The site on this target, a DUF2934 domain-containing protein from Paracoccaceae, mixes nonpolar side chains with amides and charges, spread across helices and a loop. A binder has to cover the greasy patches while giving any polar group it buries a partner to replace the water it displaces.

Target sequence: MAETKEKTPKTPEQTAMRKAVRLVAYTAWLQDFRANNPDATAEQRKVAWTAAKQGEIRKGRKIIKALKRKGYDLTKPERATEAA

Starting design, a 93-residue minibinder: SYKNMSKKEIAELFRKNAYNFLKKELGEEKADEKIKEYDKLVAAEAKSGGGSELKIAVLNLFVIVLRVALESASSEGLNVLIRLFWALLDKIN

Predicted complex (target, then binder):
Amino acid sequence: MAETKEKTPKTPEQTAMRKAVRLVAYTAWLQDFRANNPDATAEQRKVAWTAAKQGEIRKGRKIIKALKRKGYDLTKPERATEAA
Amino acid sequence: SYKNMSKKEIAELFRKNAYNFLKKELGEEKADEKIKEYDKLVAAEAKSGGGSELKIAVLNLFVIVLRVALESASSEGLNVLIRLFWALLDKIN
Repeated sequence: MAETKEKTPKTPEQTAMRKAVRLVAYTAWLQDFRANNPDATAEQRKVAWTAAKQGEIRKGRKIIKALKRKGYDLTKPERATEAA
Repeated sequence: SYKNMSKKEIAELFRKNAYNFLKKELGEEKADEKIKEYDKLVAAEAKSGGGSELKIAVLNLFVIVLRVALESASSEGLNVLIRLFWALLDKIN
């Protein structure tokens, strides 16, 4: 019996980082996509995103790492929203 | 903390802080342009009732702020915006 090797479970910090990267990447891409394709349908947008996603996520990681070097952590700590 | 605030209250704080940041970094004219675009998306949310337009508007404005912050020498007020962003997303979801 062959088992598919699964990734080690991510920590809460790693999950938060991935979520932040995906949110930033998609949002930034969509801003540019809509500017260049104002009449695109939702289906055209989905197809275009699927093609662009891998590269855009890499760009998103660079943005978040650059901000982190400036002292700004965009990841959501489990209890950050509760602290003043 | 933002836990006891309504979605509307957090959204107003987010808008105010984002505008002030953009005004400081880009000037009033360009900041007004970005906030008008945000307001248009928020108004579309009120008509649709679906909830996704507010999330899109908030994400859009926040990414504009981040792009500006990457190019500025100082990102004063960004930490407050980051906290408001996450607090608002929690209320939307």

All structures and effects on binding here are computed predictions, not measurements. Mutations are always in the binder, and each variant is made from and compared with the current lead, initially the starting design.

## Variant 1: position 67

The first mutation is Arg67 to Thr, in helix 3. The arginine lies against target Ala28, hydrogen-bonds to that residue's backbone and to target Gln31, and forms a salt bridge with target Asp32.

The variant scores far below the current lead and is dropped. It cannot be placed reliably on the target, probably because short, neutral threonine offers neither the reach nor the charge of arginine.

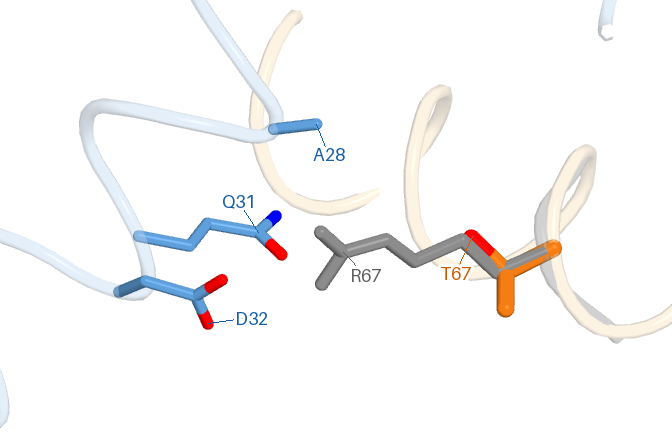
Binder Arg67 to Thr, with the old side chain in gray, the new one in orange, and target Ala28, Gln31 and Asp32 in blue. Each close-up shows one of several predicted models, with close polar atoms joined by dashes; the discussion ignores those that don't recur across predictions.

## Variant 2: positions 3 and 79

Lys3 to Ile comes with Asn79 to Gln. Lys3, in a loop, pairs with target Glu82, while Asn79, in helix 4, rests on target Tyr72.

The modelled interaction is essentially unchanged, so neither is kept. Ile3 trades the salt bridge for contact with target Ala83, and Gln79 still meets the tyrosine. That salt bridge appears dispensable.

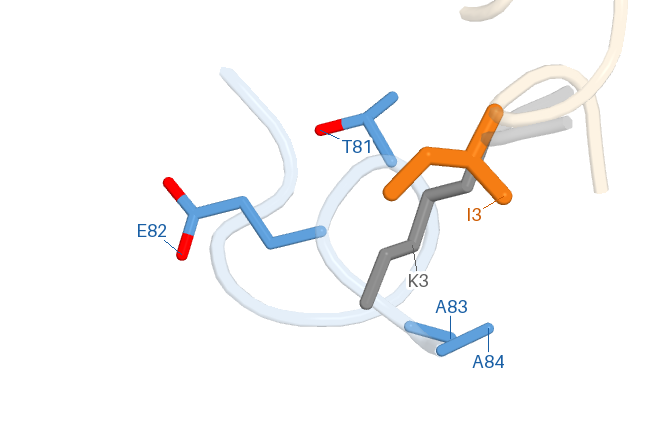
Binder Lys3 to Ile near target Thr81, Glu82, Ala83 and Ala84.

## Variant 3: positions 66 and 78

Here the mutations are Leu66 to Thr and Leu78 to Ile. Leu66, in helix 3, nestles against target Leu67 and Leu74, and Leu78, in helix 4, against target Tyr72.

This pair underperforms in silico and is discarded. Its binding arrangement is too uncertain to read contacts from. Both replacements branch close to the backbone, and threonine is also smaller and more polar, so the hydrophobic fit may suffer. Either mutation could be responsible.

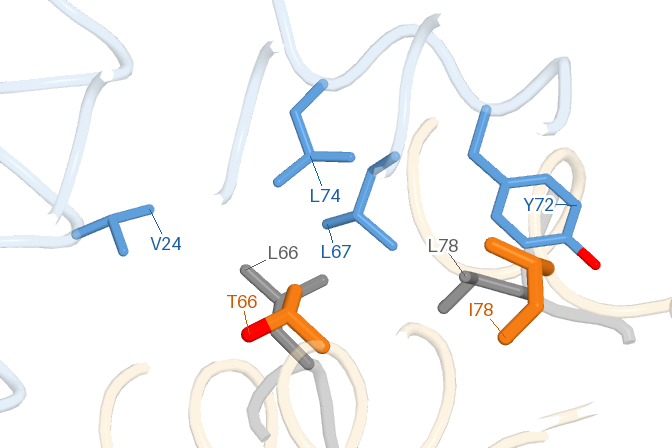
Binder Leu66 to Thr and Leu78 to Ile, with target Val24, Leu67, Tyr72 and Leu74.

## Variant 4: position 67

Arg67 to Asp reverses the charge of the side chain that engages target Ala28, Gln31 and Asp32.

The modelled interaction gets much weaker, and arginine stays. Again no dependable complex emerges. Aspartate could repel target Asp32, but neutral threonine also does badly, so losing arginine's interactions may be explanation enough.

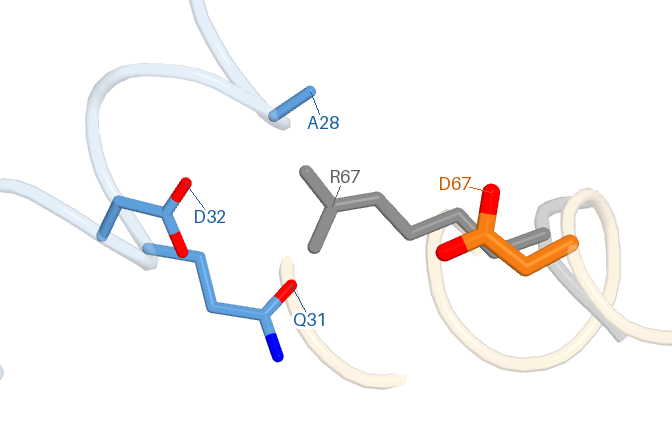
Binder Arg67 to Asp beside target Ala28, Gln31 and Asp32.

## Variant 5: position 60

Asn60 to Leu alters a helix 3 residue whose backbone hydrogen-bonds to target Gln31.

It scores below the current lead and goes no further. Leucine touches target Thr27 and Gln31, but the backbone bond disappears, as do binder Arg67's hydrogen bonds to target Gln31 and the Ala28 backbone. The added grease seems to unsettle a polar network.

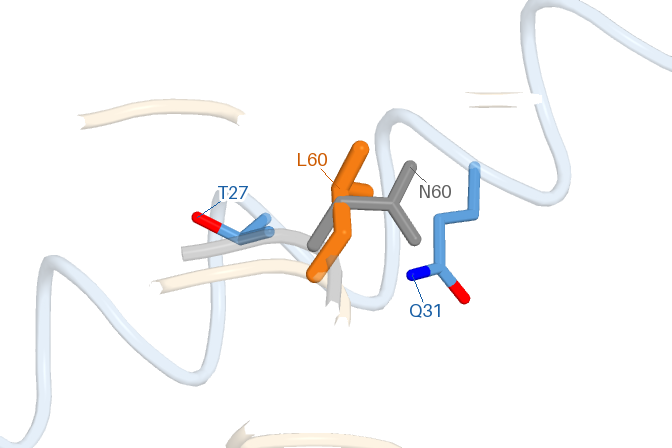
Binder Asn60 to Leu next to target Thr27 and Gln31.

## Variant 6: position 83

Arg83 to His changes a helix 4 residue with no persistent contact to the target.

The two designs score about level, so Arg83 remains. Histidine does reach target Pro77, but this contact apparently adds little.

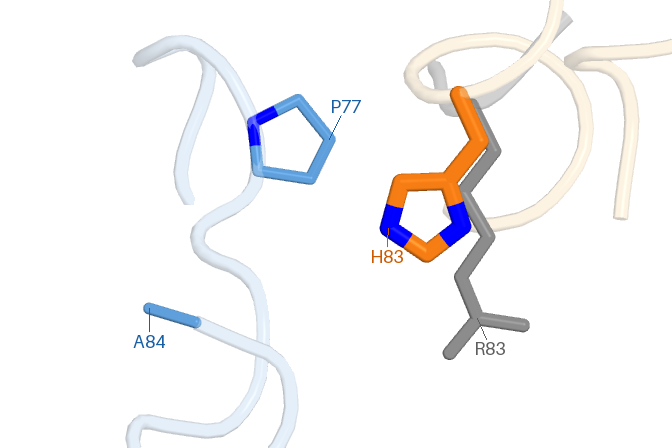
Binder Arg83 to His, shown with target Pro77 and Ala84.

## Variant 7: position 74

Ser74 to Pro falls in the loop between helices 3 and 4, where the serine has no lasting hold on the target.

The variant outperforms the current lead in silico and replaces it. Proline only grazes target Lys70 and Tyr72. Binder Ile82 gains contact with that tyrosine while binder Ser75 stops leaning on it, and binder Ala69 loses its backbone hydrogen bond to target Lys70. Because proline restricts the backbone, the benefit may come from shaping the loop.

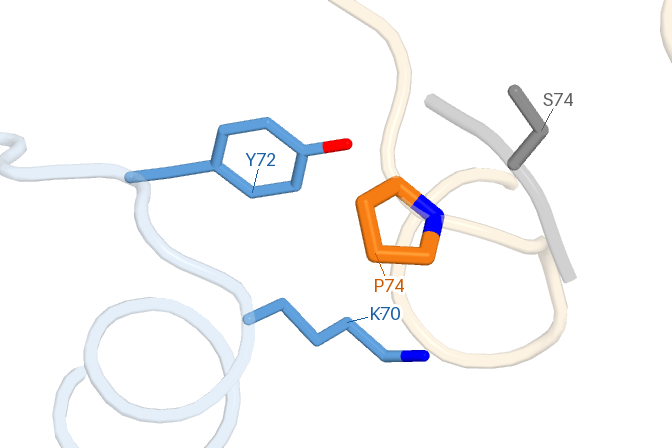
Binder Ser74 to Pro near target Lys70 and Tyr72.

## Variant 8: positions 64 and 70

Ile64 to Thr and Leu70 to Val both lie in helix 3. Ile64 just brushes target Gln31, and Leu70 sits against target Ile63 and Leu67.

The modelled interaction gets stronger, and both mutations join the current lead. Thr64 hydrogen-bonds to target Gln31, while the smaller Val70 retains Leu67 but gives up Ile63. Elsewhere, binder Tyr2 meets target Ala84 and binder Trp86 leaves target Leu23. Giving the glutamine a polar partner is a plausible source of the gain, although neither mutation is tested alone.

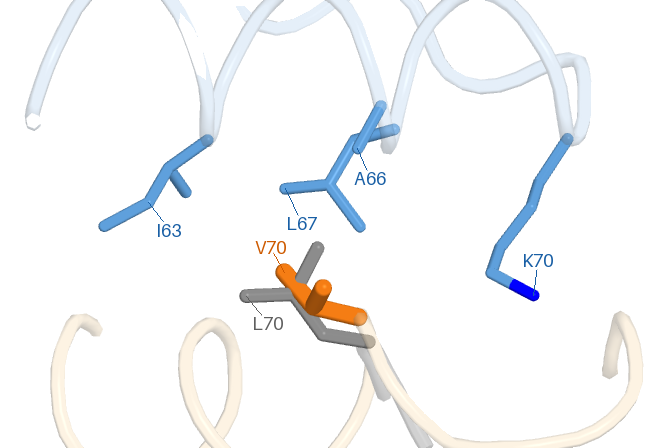
Binder Leu70 to Val among target Ile63, Ala66, Leu67 and Lys70.

## Variant 9: positions 49 and 79

Gly49 to Ser is combined with Asn79 to Lys. The loop glycine makes no stable target contact, and the asparagine lies on target Tyr72.

Scoring shows no real difference, and neither is adopted. Ser49 stays out of the interface, and Lys79 maintains the tyrosine contact. With asparagine, glutamine and lysine all serving, the chemistry at this side chain's tip seems to matter little.

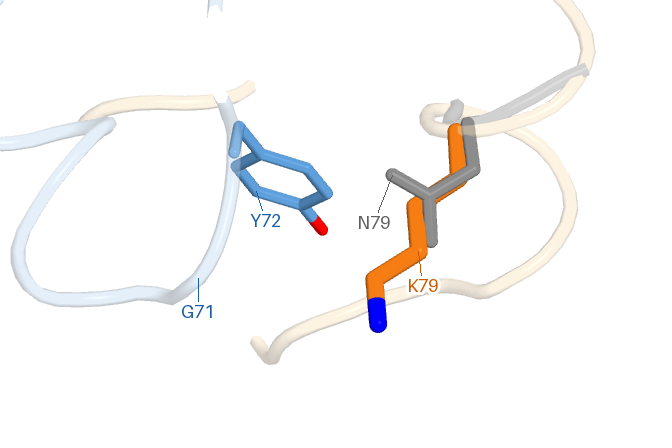
Binder Asn79 to Lys alongside target Gly71 and Tyr72.

## Variant 10: positions 67 and 78

Arg67 to Lys accompanies Leu78 to Met. In the current lead, Arg67 touches target Ala28, hydrogen-bonds to Gln31 and pairs with Asp32, while Leu78 contacts target Tyr72.

The combination scores below the current lead and is set aside. Both new residues preserve those interactions, so the contacts do not explain the decline. Arginine's broad guanidinium group may fit better than lysine's amine, or flexible methionine may fit less snugly than leucine.

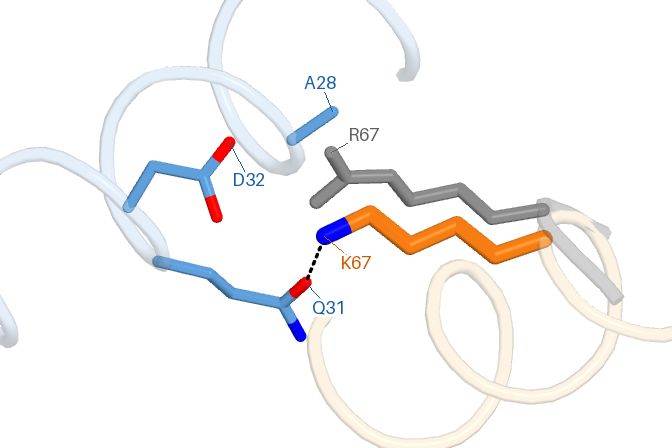
Binder Arg67 to Lys facing target Ala28, Gln31 and Asp32.

## Variant 11: positions 67 and 69

This variant carries Arg67 to Gln and Ala69 to Gln. The arginine spans target Ala28, Gln31 and Asp32, whereas the alanine, also in helix 3, only skims target Leu67 and Lys70.

In silico it underperforms, and both mutations are left behind. Gln69 reaches target Leu67 and Tyr72, and the backbones of binder Gln69 and Val70 hydrogen-bond to target Lys70. However, Gln67 retains just a faint touch on target Ala28, and binder Thr64 loses its bond to target Gln31. The polar losses probably outweigh the additions.

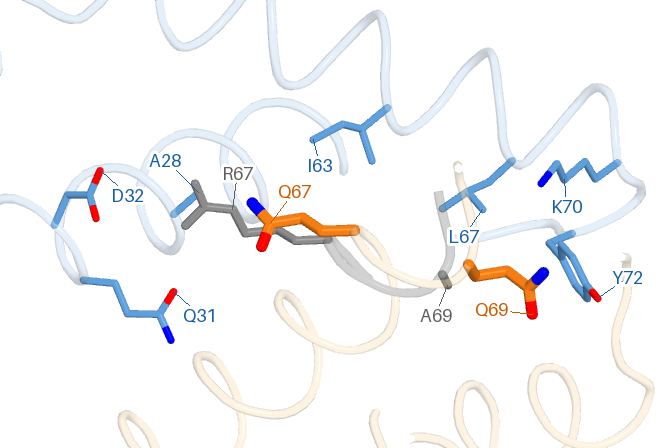
Binder Arg67 to Gln and Ala69 to Gln, with target residues including Ala28, Gln31, Asp32, Leu67, Lys70 and Tyr72.

## Variant 12: position 56

Ile56 to Leu swaps isomers at a helix 3 position that has no consistent target contact.

The result is roughly a tie, and isoleucine stays. Leucine comes lightly against target Arg34. Binder Tyr2 and Lys3 lose their backbone hydrogen bonds to target Thr81, and binder Asn79 leaves target Tyr72, which suggests these contacts are not decisive.

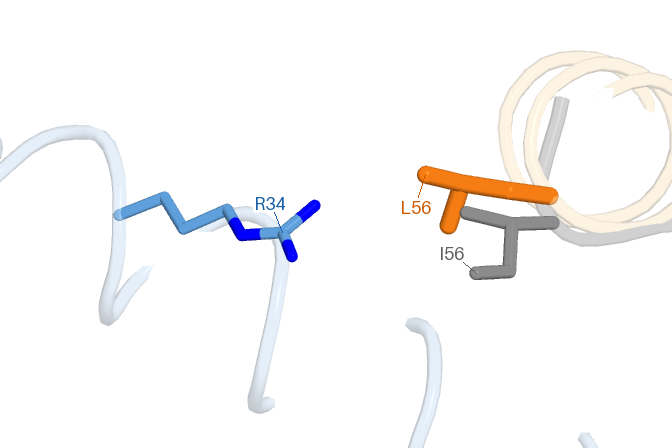
Binder Ile56 to Leu near target Arg34.

## Variant 13: position 59

Leu59 to Lys puts a charge on a helix 3 residue that rests against target Leu23.

The variant scores above the current lead and takes its place. Lysine still lies on Leu23 and shows no new salt bridge, so the contacts leave the gain unexplained. Possibly its hydrocarbon stem covers the leucine while its amine stays in water.

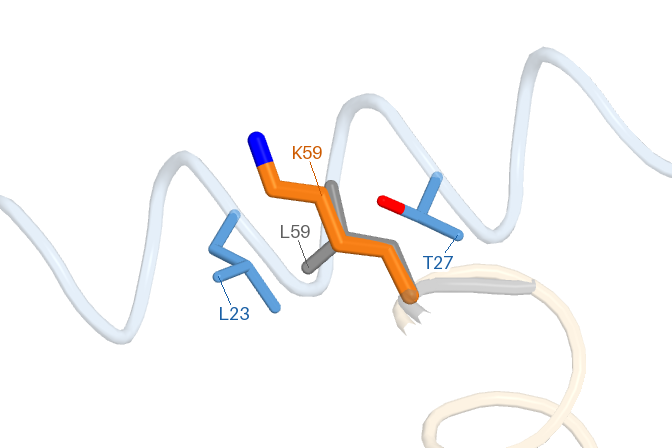
Binder Leu59 to Lys beside target Leu23 and Thr27.

## Variant 14: position 20

Asn20 to Glu is in helix 1, where the asparagine does not engage the target.

The modelled interaction holds steady, and the mutation is not retained. Glutamate finds no partner either, presumably being too far away.

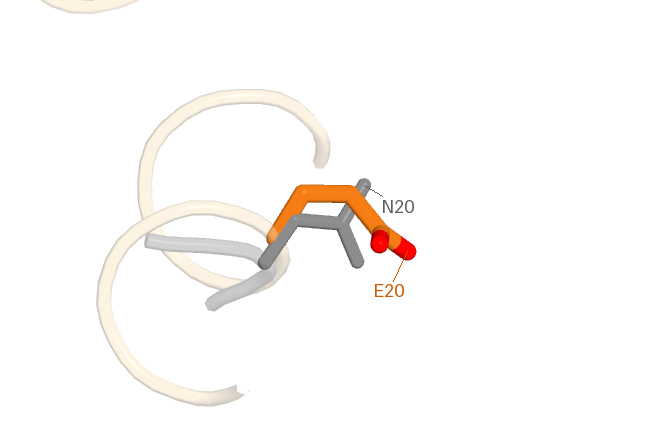
Binder Asn20 to Glu, with no target residue close enough to draw.

## Variant 15: positions 56 and 88

Ile56 to Glu is paired with Leu88 to Ala. Ile56 now makes glancing contact with target Arg34, while Leu88, in helix 4, has no regular target partner.

The variant performs on a par with the current lead, which stands. Neither new residue settles on the target. Although glutamate could in principle pair with Arg34, nearby opposite charges do not guarantee a salt bridge.

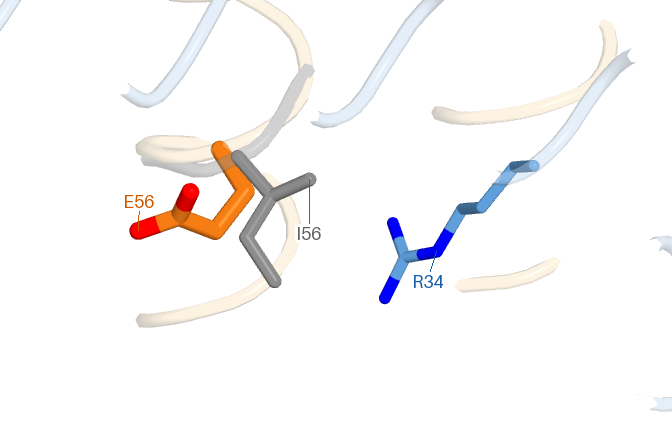
Binder Ile56 to Glu, shown with target Arg34.

## Variant 16: position 90

Asp90 to His replaces a helix 4 residue that forms a salt bridge with target Lys76.

There is little change in silico, and aspartate is kept. Histidine makes no lasting target contact, so the bridge seems to contribute little, perhaps because water competes for both charges.

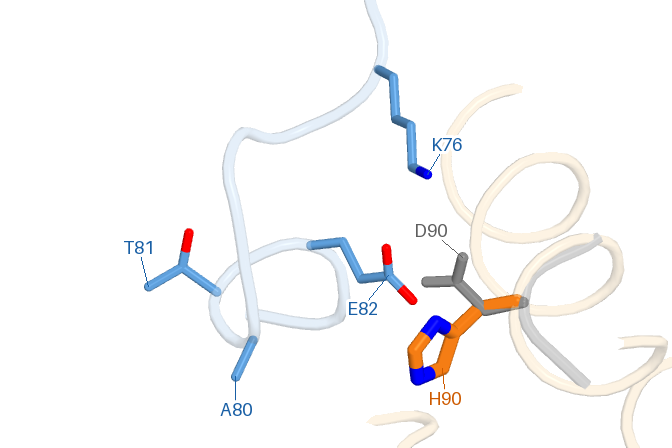
Binder Asp90 to His near target Lys76, Ala80, Thr81 and Glu82.

## What this target wants

The best design carries Leu59 to Lys, Ile64 to Thr, Leu70 to Val and Ser74 to Pro. It scores far above the starting design, and its interface is predicted with confidence.

Final design: SYKNMSKKEIAELFRKNAYNFLKKELGEEKADEKIKEYDKLVAAEAKSGGGSELKIAVKNLFVTVLRVAVESAPSEGLNVLIRLFWALLDKIN

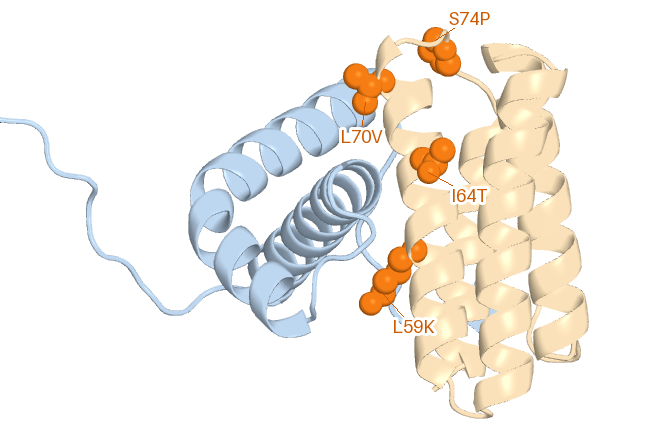
The whole final complex, with the target in pale blue, the binder in pale orange, and side chains that differ from the start as orange spheres.

The predictions favor a polar cluster on binder helix 3. Arg67 has the clearest support: it reaches target Ala28, Gln31 and Asp32, and every variant replacing it scores lower. Beside it, the small polar residues Asn60 and Thr64 hydrogen-bond to target Gln31.

The modelled interface also relies on nonpolar cover. Binder Phe62, Leu66, Val70, Leu78 and Ile82 shield target Leu67, Tyr72 and Leu74. Binder Val63 meets target Thr27 and Ala28, Phe85 meets Leu23, and Trp86 lies along the target loop from Leu74 to Pro77. Of these, only positions 66, 70 and 78 are varied, and never alone. The predictions also prefer lysine to leucine at binder position 59, and proline to serine at 74.

They argue against short or acidic residues at binder position 67, leucine at 60, and replacing the leucines at 66 and 78 together with threonine and isoleucine. Binder positions 3, 20, 49, 56, 79, 83, 88 and 90 accept the substitutions tried with little predicted effect, even where a salt bridge is lost.